# Reviewing a minibinder against a globin-sensor domain

A tryptophan stands out among the arginines and nonpolar side chains of this helical site on a globin-sensor domain-containing protein from Chloroflexota. The 94-residue starting binder meets the site with its second and third helices. All structures and binding effects described here are computed, and none is measured.

Target sequence: MRSLTTWLSSRGPEIAQALDQRREAICSAVNHRLMSTFAGLLADIESRHGSQYHQVTFSRTPRRLHQLVLVALALQAPSVLQREIEWSVRLLLRYGVTQHHIQSMVRWYFEAVRREVALDDHDRDNLAALEEAILATIYAIGEETEP

Starting binder: DKKLFKSIKKFIKRSLSRFKSSISKNADTMTISEFRELALKAYDKVSDKDYKKLDEKVDDGDGDEVFLVFYDLSWLFFDSLIDIYLRFFRLKKQ

In silico complex, binder last:
């Protein structure tokens, strides 16, 4: 994530503003993909743990990812994103959400960003590097907590 | 456990209030770089103190309750931080 420093300083604030302007479009697309692809998971979470846990997984987790990416760009603070992802992933894994589910949500988030926000090739390359770093973090935590 | 979670919530609210006050008092002269430094200091205080306390509750077997509390507290902090940032950024563009 520190390799992104120059790009963050020059492009971070503008992209963060675009993310805020498109928040509902981006997050709704991710929610739709979660509901259509992982409906069984979401139903299982509600059955075992209650509607509050369903709401966190379905609605709040994609919106929280959006908040964290926005903050990392706006404040040039990828370390905040890293720390919060590590915490969040460990919690989600306790409730039957696998690294595959979480990585899929991350991929769908960045797909929605690339669709909703005007980006040149340099921006796309750096956002892809950010995406890959998040996916690698999820993989690493998933490996350390696998039974 | 309610006392711990209320204490953490109170600490986060005080930290945000101090940050917001600092921004309001200095908005005309404050640069975006100075805003960033203050925001990151506020986050570091919350994460260093509160995450350690929440980790202890996870280790004690209260992980389910910690999950819900964490999302509420994280949401409170970042939602407020983003709102303050966007207002500050909008003022500086004028």
């Amino acid at each position: 994530m520190r390799s992104l420093t120059t790009w963050l300083s020059s492009r971070g604030p503008e992209i963060a503003q675009a993310l805020d302007q498109r928040r509902e479009a981006i997050c709704s697309a991710v929610n739709h993909r979660l509901m259509s692809t992982f409906a069984g998971l979401l139903a299982d979470i509600e059955s075992r743990h209650g509607s509050q846990y369903h709401q966190v997984t379905f609605s709040r987790t994609p919106r929280r990812l959006h908040q964290l990416v926005l903050v990392a760009l706006a404040l040039q603070a990828p370390s905040v994103l890293q720390r919060e992802i590590e915490w969040s992933v460990r919690l989600l894994l306790r409730y039957g959400v696998t690294q595959h589910h979480i990585q899929s949500m991350v991929r769908w988030y960045f797909e929605a960003v690339r669709r909703e926000v005007a980006l040149d090739d340099h921006d796309r390359d750096n956002l892809a590097a950010l995406e890959e770093a998040i996916l690698a973090t999820i993989y690493a935590i998933g490996e350390e907590t696998e039974p | 456990d309610k006392k711990l979670f209320k204490s953490i919530k109170k600490f986060i609210k005080r930290s945000l209030s101090r940050f917001k006050s600092s921004i309001s008092k200095n908005a005309d002269t404050m640069t975006i770089s100075e805003f960033r430094e203050l925001a990151l200091k506020a986050y570091d205080k919350v994460s260093d103190k509160d995450y350690k306390k929440l980790d202890e509750k996870v280790d004690d077997g209260d992980g389910d309750e910690v999950f819900l509390v964490f999302y509420d507290l994280s949401w409170l902090f970042f939602d407020s931080l983003i709102d303050i940032y966007l207002r500050f950024f909008r003022l500086k563009k004028q």

## Around the target's R83 and W87

The first step combines R36Q, S47A and F70M, which likely make the binder tighter than the starting design. Binder M70 keeps the phenylalanine's contacts with target R64, W87 and L91 and adds S88, perhaps because a flexible chain fits more closely. Binder A47 rests against target R83 where serine donates or accepts a hydrogen bond, and Q36 bonds to the target backbone at A74 instead of L75 and Q76. The replacements share the credit and all carry forward.

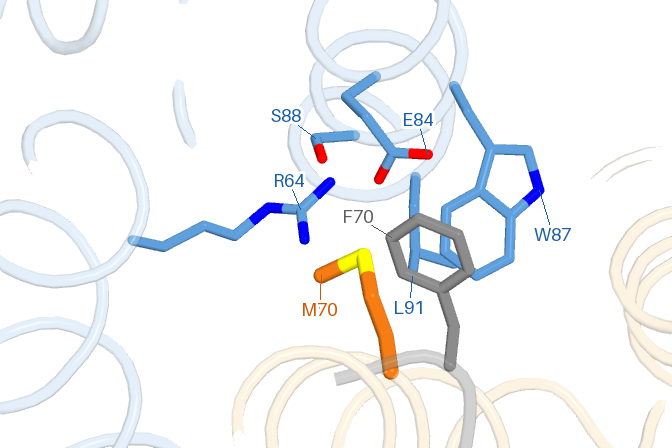
Binder F70M, with the old side chain gray, the new one orange, and target R64, E84, W87, S88 and L91 blue. In every panel, a dashed line is a polar contact in that particular model; the text follows the consensus of the predictions, so the two can differ.

With Y43N and F67M, the binder is predicted to underperform the best design so far by a wide margin. Binder Y43 lies against target V80, R83 and E84, while F67 sits among target Y53, V56, L91, L92 and Y95. The variant cannot be placed reliably, so lost aromatic packing is only a plausible cause. Both replacements are dropped.

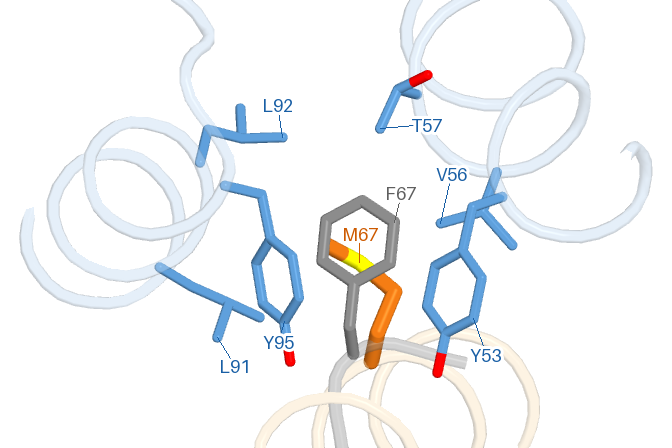
Binder F67M beside target Y53, V56, L91, L92 and Y95.

## Beside the target's V80 and E84

F78Y alone makes predicted binding much weaker and is discarded. The added hydroxyl bonds to target E84, but the ring loses target V80, and binder F35 and S74 lose their links to target L75 and Q67, respectively. In this background, accommodating the hydroxyl may cost more than its bond returns.

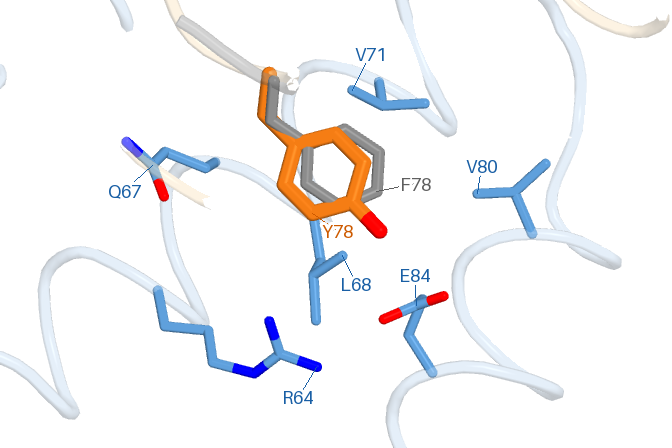
Binder F78Y among target Q67, L68, V71, V80 and E84.

For Y43F, V66K and L68Q, the prediction is sharply reduced binding, and none is kept. Y43F removes the hydroxyl that bonds to target E84, V66K puts a charge near target L91, and L68Q makes a contact with target Q52, Y53 and V56 more polar. Any could hurt, and there is no trustworthy model of the complex to separate them.

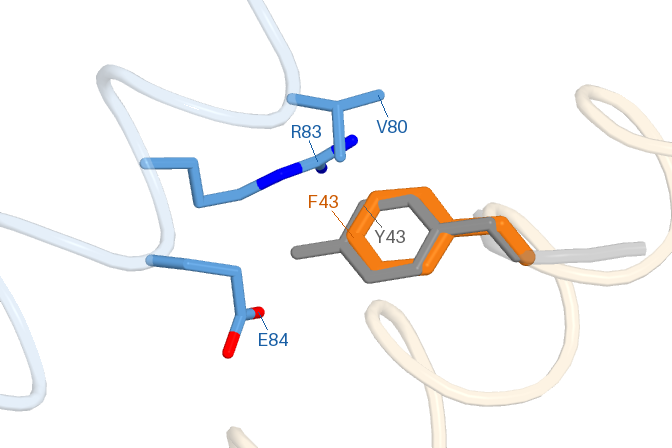
Binder Y43F beside target V80, R83 and E84.

For the D48N variant, the interface is predicted to bind better, making it the best design so far. A salt bridge to target R83 becomes a hydrogen bond from a neutral amide, and binder V58 gains contact with target L91. The charge appears dispensable, although these contacts do not clearly explain the gain.

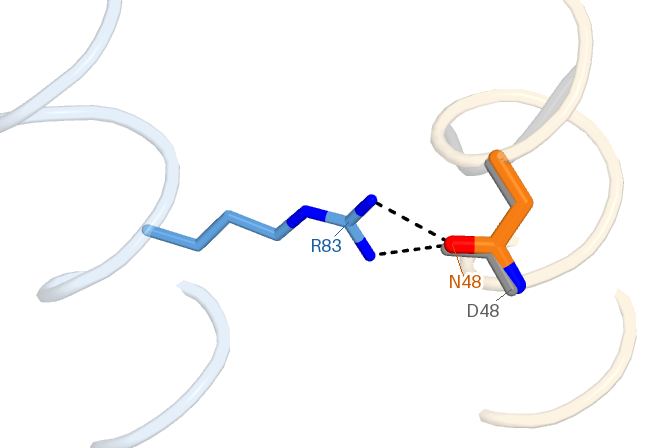
Binder D48N facing target R83.

The form carrying N48D and K93T is expected to grip about as tightly as the best design so far, which stays unchanged. The salt bridge to target R83 returns, and binder position 93 loses its glancing contact with target E14 and Q17. Since the reversal shows no clear cost here, the advantage of asparagine may depend on context.

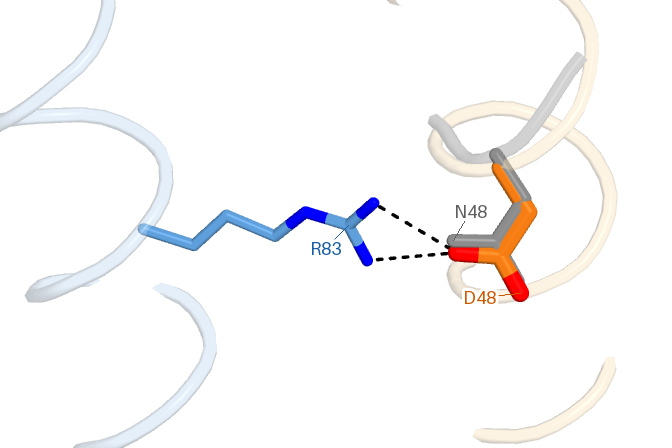
Binder N48D facing target R83.

## Along the binder's third helix

S74R, F78L and L86F likely make the binder looser than the best design so far and are set aside. Binder R74 trades a hydrogen bond with target R64 for a salt bridge with E84, but approaches the like charge of target R83. The smaller L78 loses target L68 and V80, while F86 adds target A16 and Q17. Binder Y51 also loses target E84 and W87, suggesting that the arginine intrudes on its space.

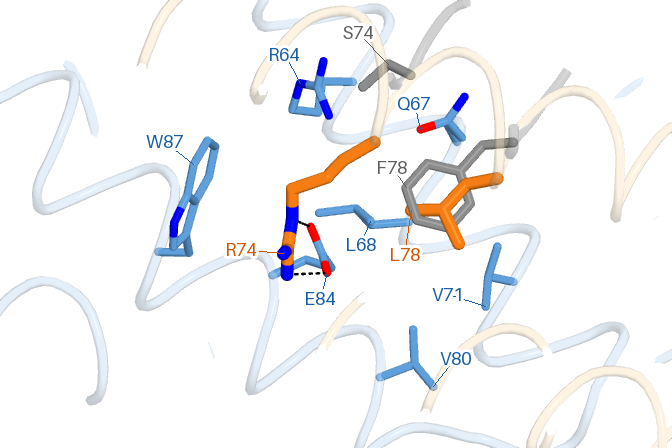
Binder F78L and S74R among target R64, Q67, L68, V80, E84 and W87.

With F67L, F78W and K93I, the modelled binder underperforms the best design so far, so none stays. Binder L67 loses target L92, W78 adds target V71, and I93 makes no lasting contact. Binder F35 again parts from target L75. A bulkier ring may disturb the fit, but the smaller side chain at 67 could equally be responsible.

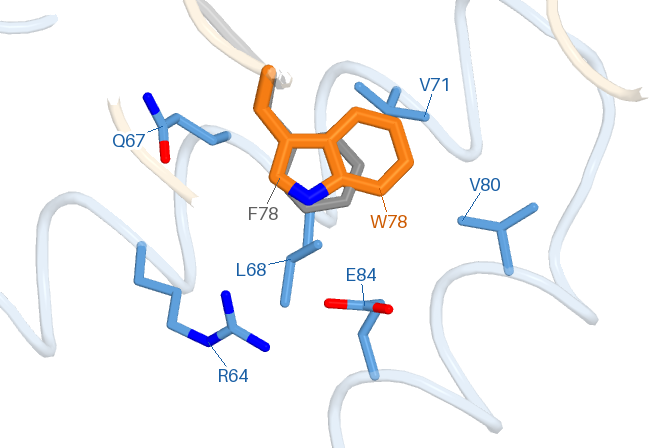
Binder F78W among target Q67, L68, V71, V80 and E84.

D64W makes computed binding far weaker and is rejected. The binder's aspartate hydrogen bonds to target H49 and Y95, engaging Y95 through its backbone too. Tryptophan keeps the H49 bond and touches more of the target, but loses the Y95 bonds. Its bulk seems to unsettle its neighbours, since binder F67 loses target Y95 and M70 loses target S88 and L91.

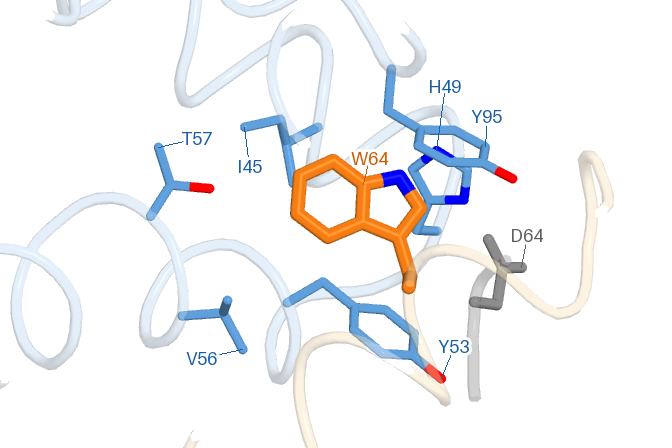
Binder D64W beside target H49, Y53, V56 and Y95.

## Aromatic contacts across both helices

For Y51H with Y85F, the prediction is enhanced binding, and both join the best design so far. Binder H51 preserves the hydrogen bond to target E84 and the contact with W87, using a smaller ring. Binder F85 still meets target P13 and A74, which apparently need no hydroxyl. The contacts offer no obvious source for the gain, and neither replacement is tested alone.

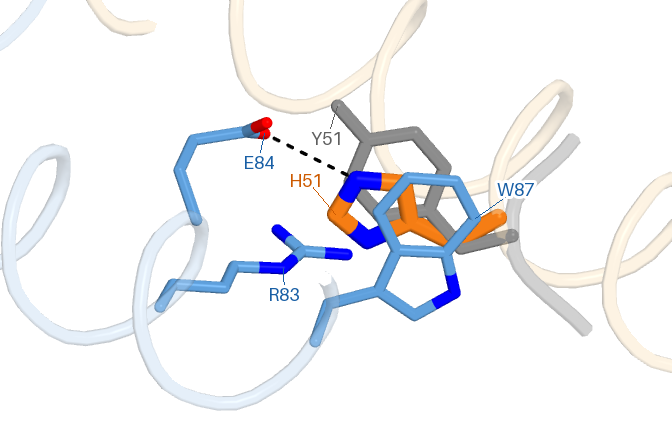
Binder Y51H beside target R83, E84 and W87.

For the D64P, W75E and F78Y variant, the modelled interface binds about the same, and the best design so far stands. Binder P64 lies against target H49, Y53 and Y95 without the aspartate's hydrogen bonds. Binder E75 exchanges contact with target R63 for a salt bridge to R60, and Y78 bonds to target E84 but loses V71. Gains may offset losses, or this background may tolerate the tyrosine better.

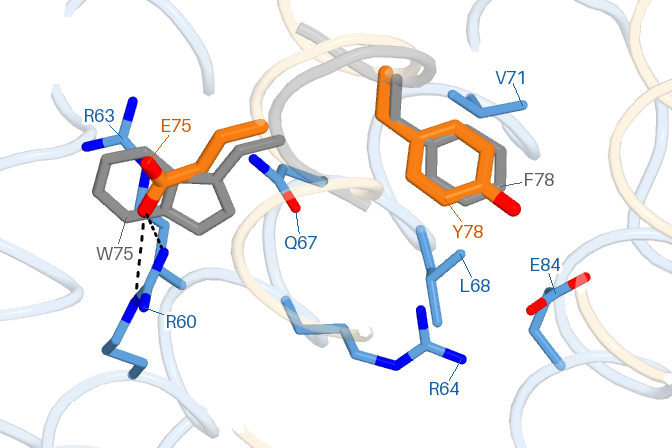
Binder F78Y and W75E among target R60, R63, Q67, L68, V71 and E84.

The form with Y43N and R90T is predicted to grip far less tightly and is dropped. Binder N43 hydrogen bonds to target R83 but gives up the ring's packing across V80, R83 and E84, along with the E84 bond. Binder N48 also loses its bond to target R83. Since T90 gains a bond to target Q17, the missing tyrosine is the likelier cause.

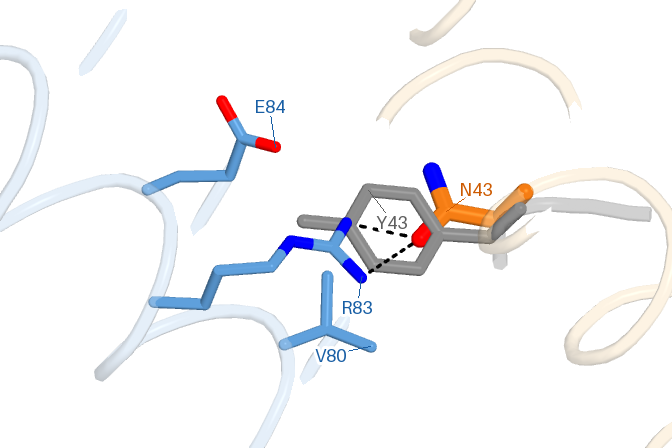
Binder Y43N beside target V80, R83 and E84.

## Across the target's R60 to V71

D55L, Y71F and I82V likely make the binder much looser than the best design so far, and none carries forward. Binder F71 retains the tyrosine's packing but cannot hydrogen bond to target T61. Binder L55 touches target W87 without the aspartate's bond, and the shorter V82 keeps target L70 but loses Q67 and V71. These losses may add up.

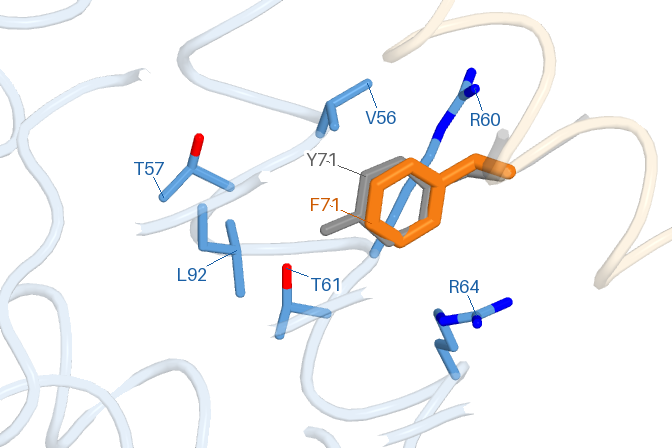
Binder Y71F among target V56, R60, T61 and R64.

With F78Y and D79S, the binder is predicted to perform like the best design so far, which is retained. Binder Y78 keeps target Q67 and L68 but loses V71 and E84. Binder S79 preserves a hydrogen bond to target Q67 without the salt bridge to R63. That bridge seems expendable here, and the cost of F78Y again appears to depend on its surroundings.

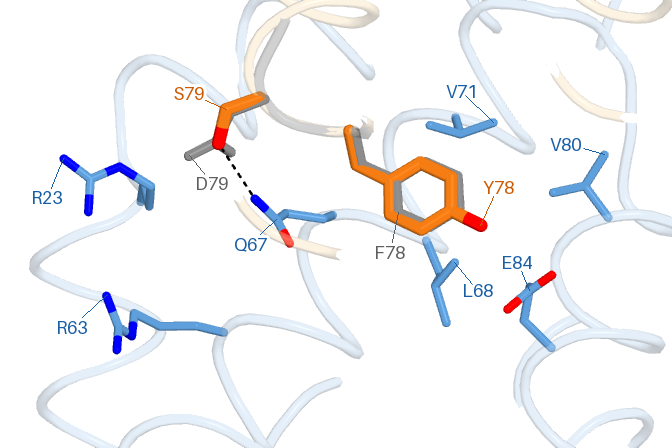
Binder F78Y and D79S among target R63, Q67, L68, V71 and E84.

Y71R with F78Y makes predicted binding much weaker, and neither is adopted. Binder R71 loses the tyrosine's contacts with target V56, T61 and R64 and brings a positive charge close to target R60. Binder Y78 keeps the phenylalanine's contacts and bonds to target E84. Repulsion and lost packing at 71 are plausible causes, though F78Y may contribute.

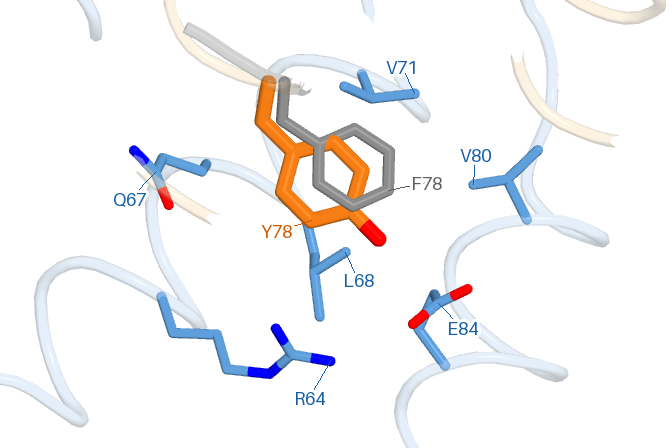
Binder F78Y among target R64, Q67, L68, V71 and E84.

## What the target asks of a binder

The best design overall carries R36Q, S47A, D48N, Y51H, F70M and Y85F, and is predicted to bind far better than the starting design.

Final binder: DKKLFKSIKKFIKRSLSRFKSSISKNADTMTISEFQELALKAYDKVANKDHKKLDEKVDDGDGDEVFLVMYDLSWLFFDSLIDIFLRFFRLKKQ

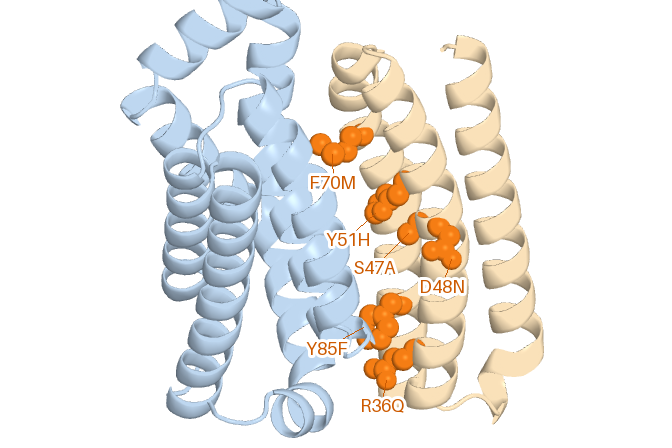
The final complex, with the target pale blue, the binder pale orange and the side chains that differ from the start as orange spheres.

The predictions favor tyrosines at binder positions 43 and 71, where ring packing comes with hydrogen bonds to target E84 and T61, respectively. They also favor phenylalanine at 67, against target L91, L92 and Y95, although the evidence for all three positions comes from combined replacements. Phenylalanine is the safest choice at 78, beside target Q67 and L68, where tyrosine is at best tolerated.

Around these rings, the models favor a flexible methionine at 70 and a hydrogen-bonding histidine at 51 beside target W87, an amide at 48 facing target R83, and a nonpolar ring at 85. Binder position 64 appears to suit a compact residue such as aspartate. The predictions argue against bulk at 64, against shrinking the central rings, and against arginine at 71 or 74, close to the target's own arginines.